Nanobody variants against beta-toxin Ct16

The target was beta-toxin Ct16 from Buthidae: MNYFILLFVATFLLLDVNCKKDGYPVDANNCKFECWKNEYCDELCKAKRAESGYCYKLKLSCWCEGLPDDEPTKTSDRCYGTGR

The starting nanobody, numbered sequentially along the chain, was: QVQLQESGGGLVQAGGSLRLSCAASGRTESIYSMGWYRQAPGKEREFVATILWNGLIGYADSVKGRFTISRDNAKNTVYLQMNSLKPEDTAVYYCAAGLLDDDYDDGYPDDYDLYWGQGTQVTVSS

Predicted structure:
């Protein structure tokens, strides 16, 4: 009986340690997604299991908020499709 | 460390034109985009236009067809040509510069990869 309560508490604590992240989503080549409209990025981010997304207009690139920790996001490596 | 210096603001009548300039100096090799935002009294800052070093250009819907962003061949100065100005274009216009993101872009859009100018006032009288 007490183990069920401990399991529920441990499960809730593990859910509270939710590893979500924000970042630029990328394709297989570490290249960001070009955009002009917020709706496009919101749909793209949600398809990648983010909570939301928008088009960061200064860089014309999609930004996702609340992505799963295992979803690839832009790193300092080059975008391989640009000629490297 | 990048410094941005805006110029070209002023008072103009509705239907008139102004050209804003933003010159970047210092360690400019890390910049890959420059653009314009504006803030009217009592309103949040809003995007106006951007130009990327790869040639992409973007505009806010409210300025499309009236404003044109361009870049100097020397790569350190951008311009905003503002035509058919309306009283609702009245604001402080801020230049912004974004860092090159191919090597080091793991930052958030808001604080760590942006530089801002001090702003230039544009006032459009009716």
């Amino acid at each position: 009986m007490n183990y069920f309560i401990l399991l529920f508490v441990a499960t809730f604590l593990l859910l509270d340690v939710n590893c979500k992240k924000d970042g630029y989503p990328v394709d297989a080549n570490n290249c960001k997604f070009e955009c002009w409209k917020n709706e496009y990025c919101d749909e793209l981010c949600k398809a990648k299991r983010a909570e939301s997304g928008y088009c960061y207009k200064l860089k014309l690139s999609c930004w996702c908020e609340g992505l799963p920790d295992d979803e690839p996001t832009k790193t300092s490596d080059r975008c391989y499709g640009t000629g490297r | 460390q990048v410094q941005l210096q805006e110029s070209g603001g002023g008072l103009v009548q509705a239907g008139g034109s102004l050209r804003l300039s933003c010159a970047a100096s210092g360690r400019t090799e890390s910049i890959y985009s420059m653009g314009w935002y504006r803030q009217a009294p009592g309103k949040e800052r809003e995007f106006v236009a951007t130009i990327l070093w790869n040639g992409l250009i973007g505009y806010a819907d409210s300025v499309k067809g009236r404003f044109t962003i361009s870049r100097d061949n020397a790569k350190n100065t951008v311009y905003l040509q503002m035509n058919s100005l309306k009283p609702e274009d009245t604001a402080v216009y801020y230049c912004a510069a974004g860092l090159l993101d191919d090597d080091y872009d793991d930052g958030y859009p808001d604080d760590y990869d942006l530089y801002w100018g001090q702003g230039t006032q544009v006032t459009v009288s009716s």

All structures and binding outcomes here were predicted from computer models of the interface, and none was measured.

The first candidate changed binder leucine 56 to alanine in CDR2 and was expected to reduce affinity. Leu56 had rested against the target's Glu34, Trp36 and Leu60, whereas the mutant could not be placed reliably. Alanine was probably too short to cover this largely hydrophobic patch, and the starting design remained the parent.

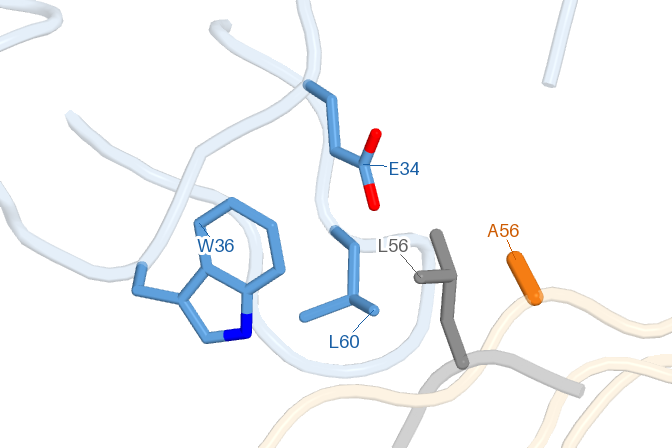
Leucine 56 to alanine near target Glu34, Trp36 and Leu60, with the old side chain gray, the new one orange and target residues blue. Dashes in these pictures mark polar contacts in a single prediction; the text goes by what most predictions agree on, which may be fewer bonds.

The next candidate combined tyrosine 32 to lysine and glycine 35 to arginine in CDR1 with tyrosine 108 to phenylalanine in CDR3. Expected affinity fell. In the parent, Tyr32 hydrogen-bonded to target Lys32, Gly35 grazed target Leu58, and Tyr108 lay against target Asp22 and Trp63. No dependable complex emerged. New positive charges may have suited this lysine-rich surface poorly, but no single mutation could be blamed.

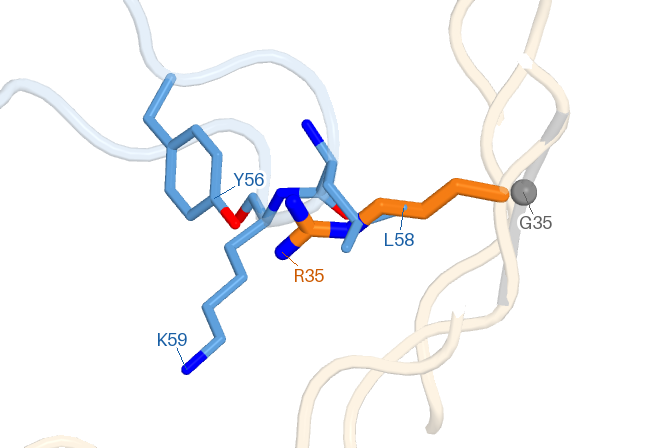
Glycine 35 to arginine, overlaid on the parent's pose, with target Tyr56, Leu58 and Lys59.

Changing leucine 114 to valine in CDR3 was expected to enhance affinity. Both side chains packed against target Leu58, so the contacts did not explain the gain, though the shorter one may have fitted more easily. This candidate became the parent.

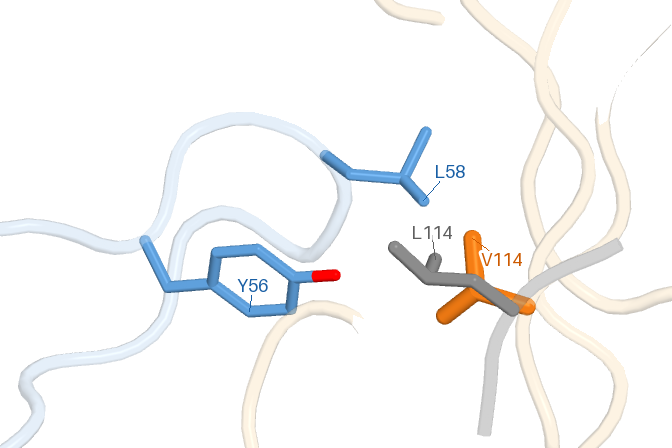
Leucine 114 to valine beside target Tyr56 and Leu58.

Glycine 35 to threonine in CDR1 brought a large drop in expected affinity. Glycine had only brushed target Leu58, and with threonine the binding mode became uncertain. There was probably too little room for a branched side chain.

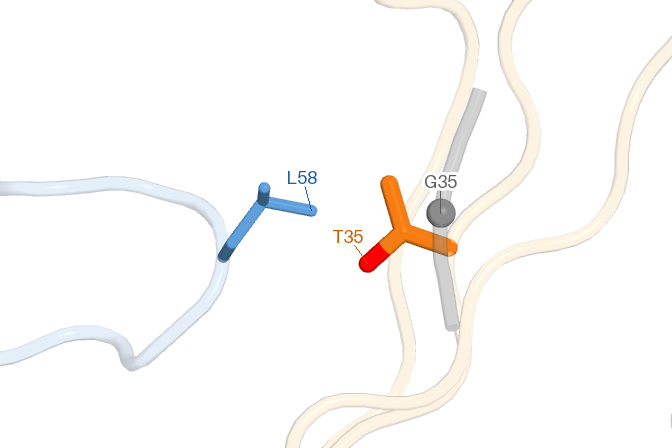
Glycine 35 to threonine beside target Leu58.

With proline 109 to glycine in CDR3, predicted affinity stayed about the same. The proline ring had leaned on target Tyr56 and Trp63, while glycine made no lasting contact, suggesting that this packing contributed little overall. The parent kept its proline.

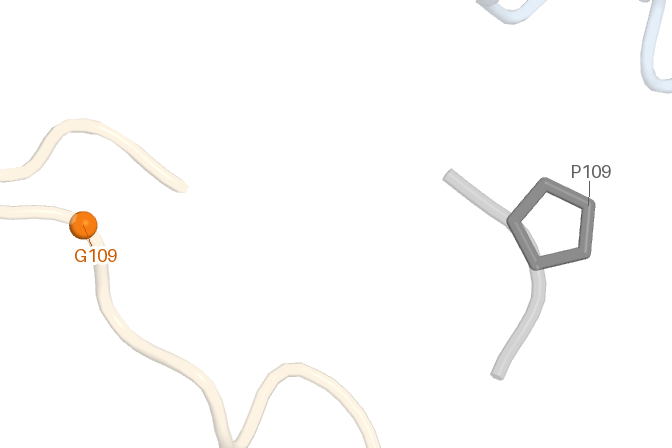
Proline 109 to glycine, with the parent overlaid on the candidate's pose.

Serine 33 to valine in CDR1 was expected to reduce affinity sharply. Ser33 had hydrogen-bonded to the backbone of target Leu58, and the mutant gave no convincing complex. Valine is bulkier and lacks a hydroxyl, so it likely crowded that backbone while leaving it without a partner.

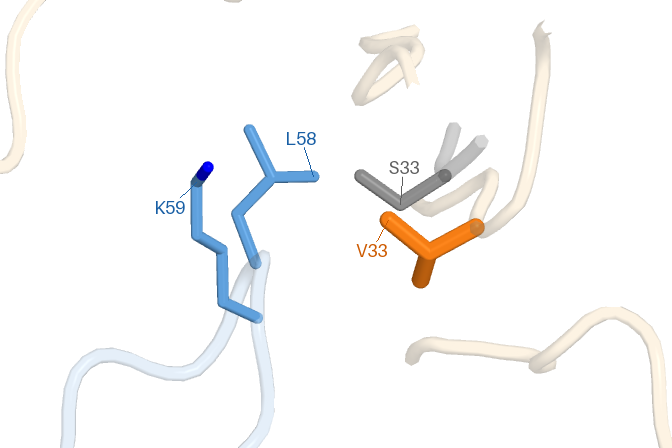
Serine 33 to valine near target Leu58 and Lys59.

In CDR2, threonine 50 to glutamate lowered expected affinity greatly. Thr50 had also hydrogen-bonded to the backbone of target Leu58, nestling among target Lys57, Leu58 and Leu60. The mutant's placement was unresolved, plausibly because a long, charged side chain was costly to bury beside two leucines.

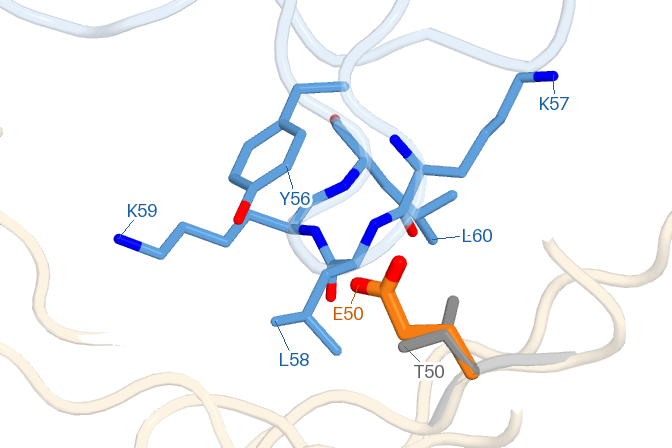
Threonine 50 to glutamate, overlaid on the parent's pose, with target Tyr56 through Leu60.

Three CDR3 mutations came together: leucine 100 to asparagine, aspartate 102 to glutamate and valine 114 to serine. They were expected to enhance affinity. Position 100 made no consistent contact before or after. Glu102, unlike the shorter aspartate, skimmed target Ser76 through Cys79 and Arg84, a region whose arginines could suit an acid. Ser114 traded valine's packing for light contact with target Tyr56 and Leu58. The contributions could not be separated, and all three passed into the new parent.

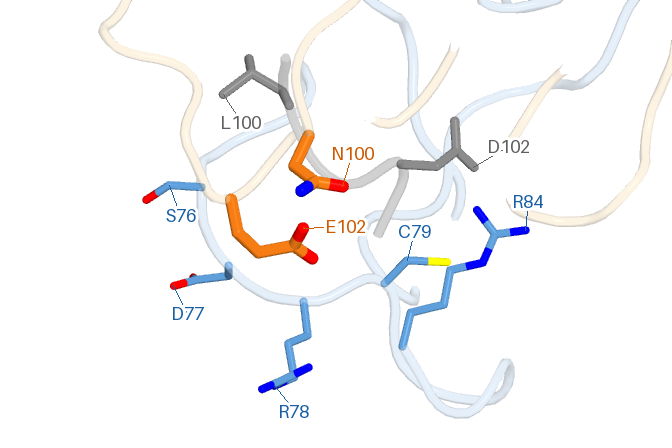
Aspartate 102 to glutamate and leucine 100 to asparagine, with the parent overlaid on the candidate's pose, showing target Ser76 through Cys79 and Arg84.

On this parent, tyrosine 32 to leucine in CDR1 was expected to reduce affinity. Tyr32 now only grazed target Arg84, while leucine sat against target Asp77. Binder Leu52 and Trp53 gained contacts with target Tyr80 and Arg78, respectively, but binder Asp101 lost its salt bridges to target Lys32 and Lys59, along with its packing against the former. Those losses may have outweighed the new contacts.

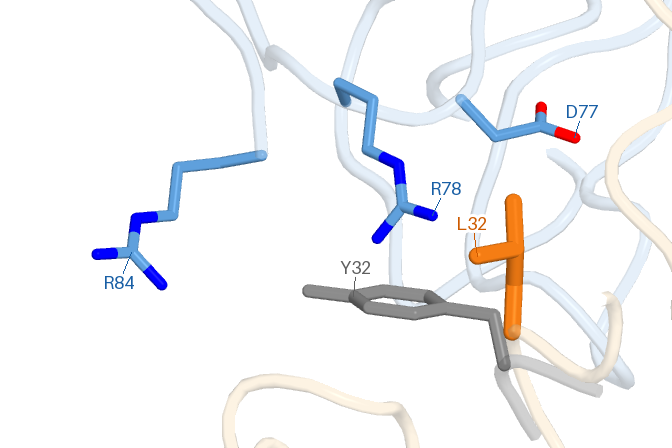
Tyrosine 32 to leucine near target Asp77, Arg78 and Arg84.

Tyrosine 32 to phenylalanine, which removed only the hydroxyl, also lowered predicted affinity. The ring met target Lys59, Asp77 and Tyr80, and other binder residues gained contacts with target Tyr80 and Tyr24, although Asp101 no longer packed against target Lys32. Added contact did not ensure improvement, and the two substitutions together suggested that a polar group was useful here.

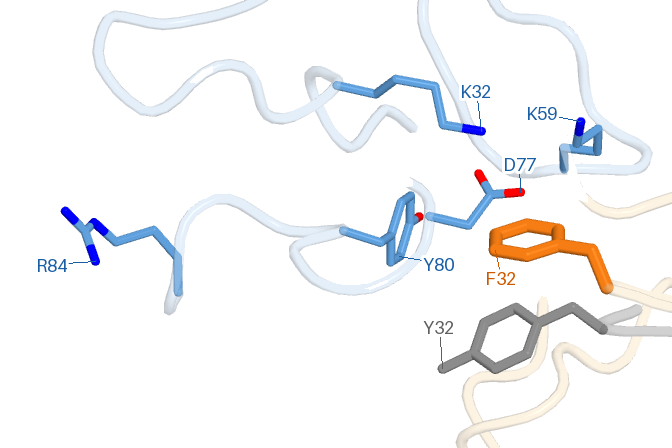
Tyrosine 32 to phenylalanine among target Lys32, Lys59, Asp77, Tyr80 and Arg84.

Another candidate carried serine 33 to tryptophan, leucine 52 to tyrosine and serine 114 to valine, one in each CDR. Its expected affinity was far lower, and no reliable arrangement was found. In the parent, Ser33 bonded to the backbone of target Leu58, Leu52 lay against target Lys59 and Leu60, and Ser114 made only light contacts. Tryptophan was a plausible cause, given the earlier result at position 33, but its effect was not isolated.

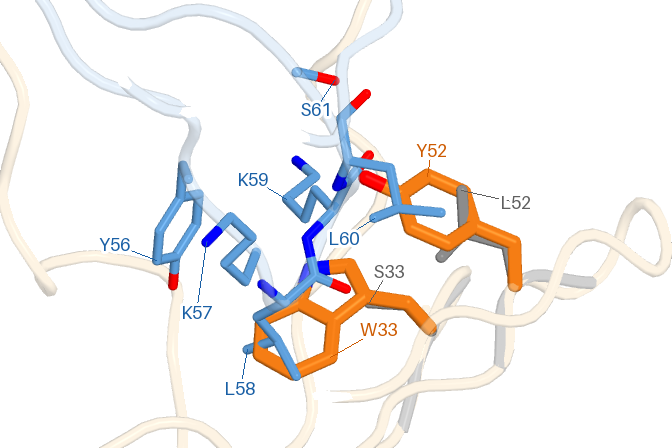
Leucine 52 to tyrosine and serine 33 to tryptophan, overlaid on the parent's pose, with target Tyr56 through Ser61.

Threonine 50 to tyrosine in CDR2 was expected to reduce affinity severely. Threonine's close fit and backbone hydrogen bond at target Leu58 gave way to an uncertain complex. Tyrosine has a hydroxyl too, but holds it much farther out. Like glutamate, it was probably too large for the site.

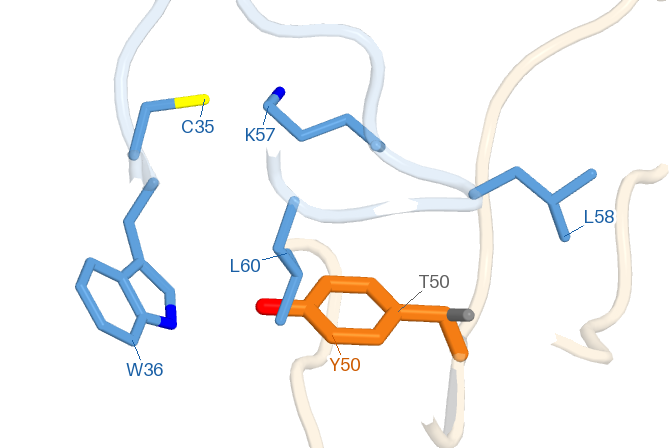
Threonine 50 to tyrosine, overlaid on the parent's pose, with target Trp36, Lys57, Leu58 and Leu60.

Alanine 96 to aspartate, aspartate 113 to tryptophan and serine 114 to phenylalanine, all in CDR3, together caused a steep fall in predicted affinity. Ala96 and Ser114 had bordered target Leu58, while Asp113 had formed a hydrogen bond with target Tyr24 and a salt bridge with target Lys59. The candidate could not be positioned with confidence. A buried charge, lost polar bonds or crowding could each have contributed.

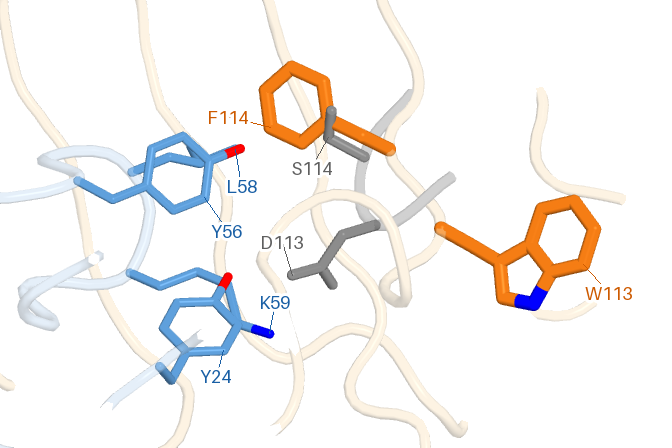
Aspartate 113 to tryptophan and serine 114 to phenylalanine, overlaid on the parent's pose, with target Tyr24, Tyr56, Leu58 and Lys59.

Tyrosine 32 to glutamine in CDR1 was expected to leave affinity essentially unchanged. Packing against target Lys59 replaced the glancing contact with target Arg84. A long, neutral polar side chain apparently could stand in for tyrosine where purely hydrophobic ones had fallen short. The parent was retained.

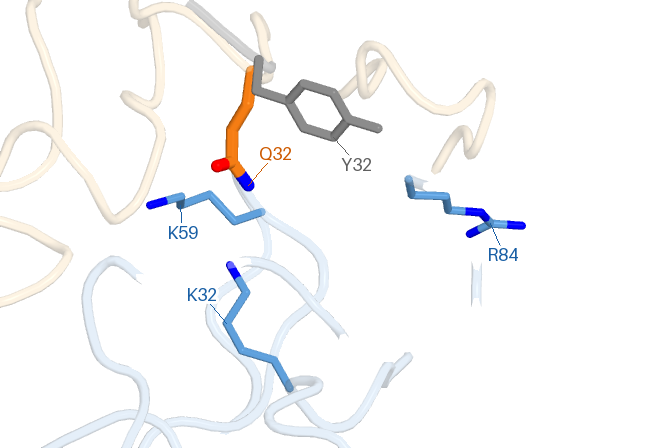
Tyrosine 32 to glutamine near target Lys32, Lys59 and Arg84.

Combining tyrosine 32 to asparagine, asparagine 54 to aspartate and aspartate 113 to glutamate, across the three CDRs, reduced expected affinity. Binder Asn32 lightly touched target Lys59 and Asp77, and the previously unengaged position 54 gained a salt bridge to target Arg84. Glu113, however, lost aspartate's bonds to target Tyr24 and Lys59. Side-chain length may therefore have mattered as well as charge at 113, though the accompanying mutations left this uncertain.

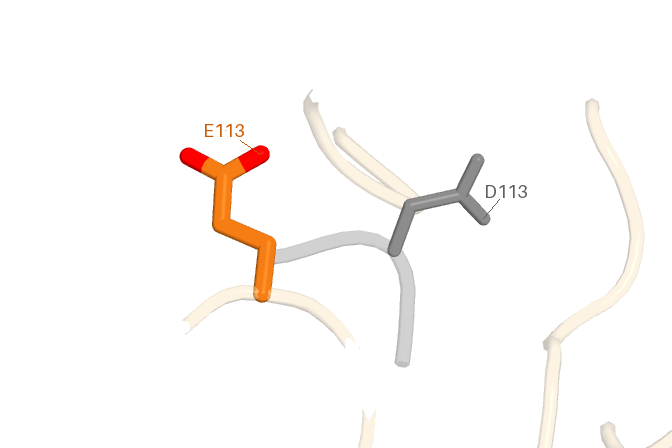
Aspartate 113 to glutamate, with the parent overlaid on the candidate's pose.

Asparagine 100 to proline in CDR3 was expected to enhance affinity. Asparagine had made no stable contact, and proline merely brushed target Lys59. Elsewhere, binder Tyr32 regained its hydrogen bond to target Lys32 and its packing against Lys59, while binder Trp53 settled against target Arg84. Proline restricts the backbone, so it may have helped indirectly by shaping the loop. The mutation was kept.

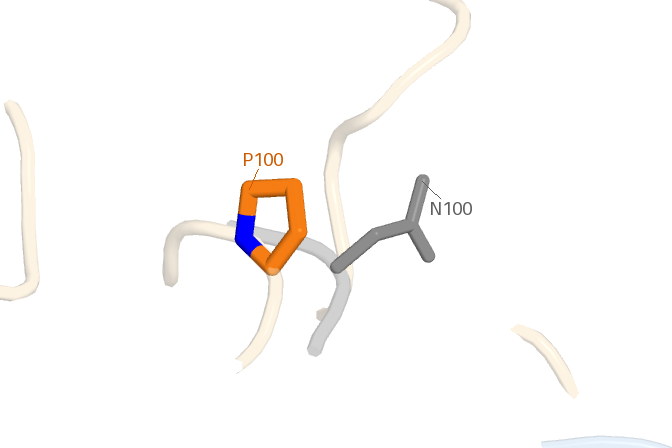
Asparagine 100 to proline in the binder's CDR3.

That candidate was the best overall, with a confidently modelled interface and far higher predicted affinity than the start. It carried leucine 100 to proline, aspartate 102 to glutamate and leucine 114 to serine: QVQLQESGGGLVQAGGSLRLSCAASGRTESIYSMGWYRQAPGKEREFVATILWNGLIGYADSVKGRFTISRDNAKNTVYLQMNSLKPEDTAVYYCAAGLPDEDYDDGYPDDYDSYWGQGTQVTVSS

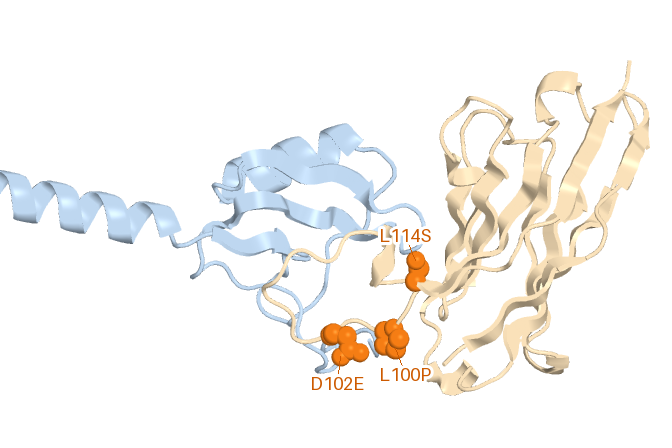
The final complex, with the target pale blue, the binder pale orange and side chains that differ from the start as orange spheres.

The predictions favored a binder that fitted closely around target Lys57 through Leu60. Small hydroxyl-bearing residues at binder positions 33 and 50 bonded to the backbone of target Leu58, while binder Tyr37 and Ala96 packed against that residue. Hydrophobic Phe47, Leu52 and Leu56 on the binder covered its neighbors, with Leu56 also reaching target Trp36. Binder aspartates supplied polar links: 101 to target Lys32 and Lys59, 113 to target Lys59 and Tyr24, and 103 to target Ser76.

Around this core, the models preferred tyrosine or glutamine at binder position 32, glycine at 35, proline at 100 and something smaller than leucine at 114. They disfavored added bulk at 33, 35 or 50, trimming Leu56 to alanine and purely hydrophobic residues at 32. Less certainly, they also argued against disturbing the aspartates paired with the target's lysines.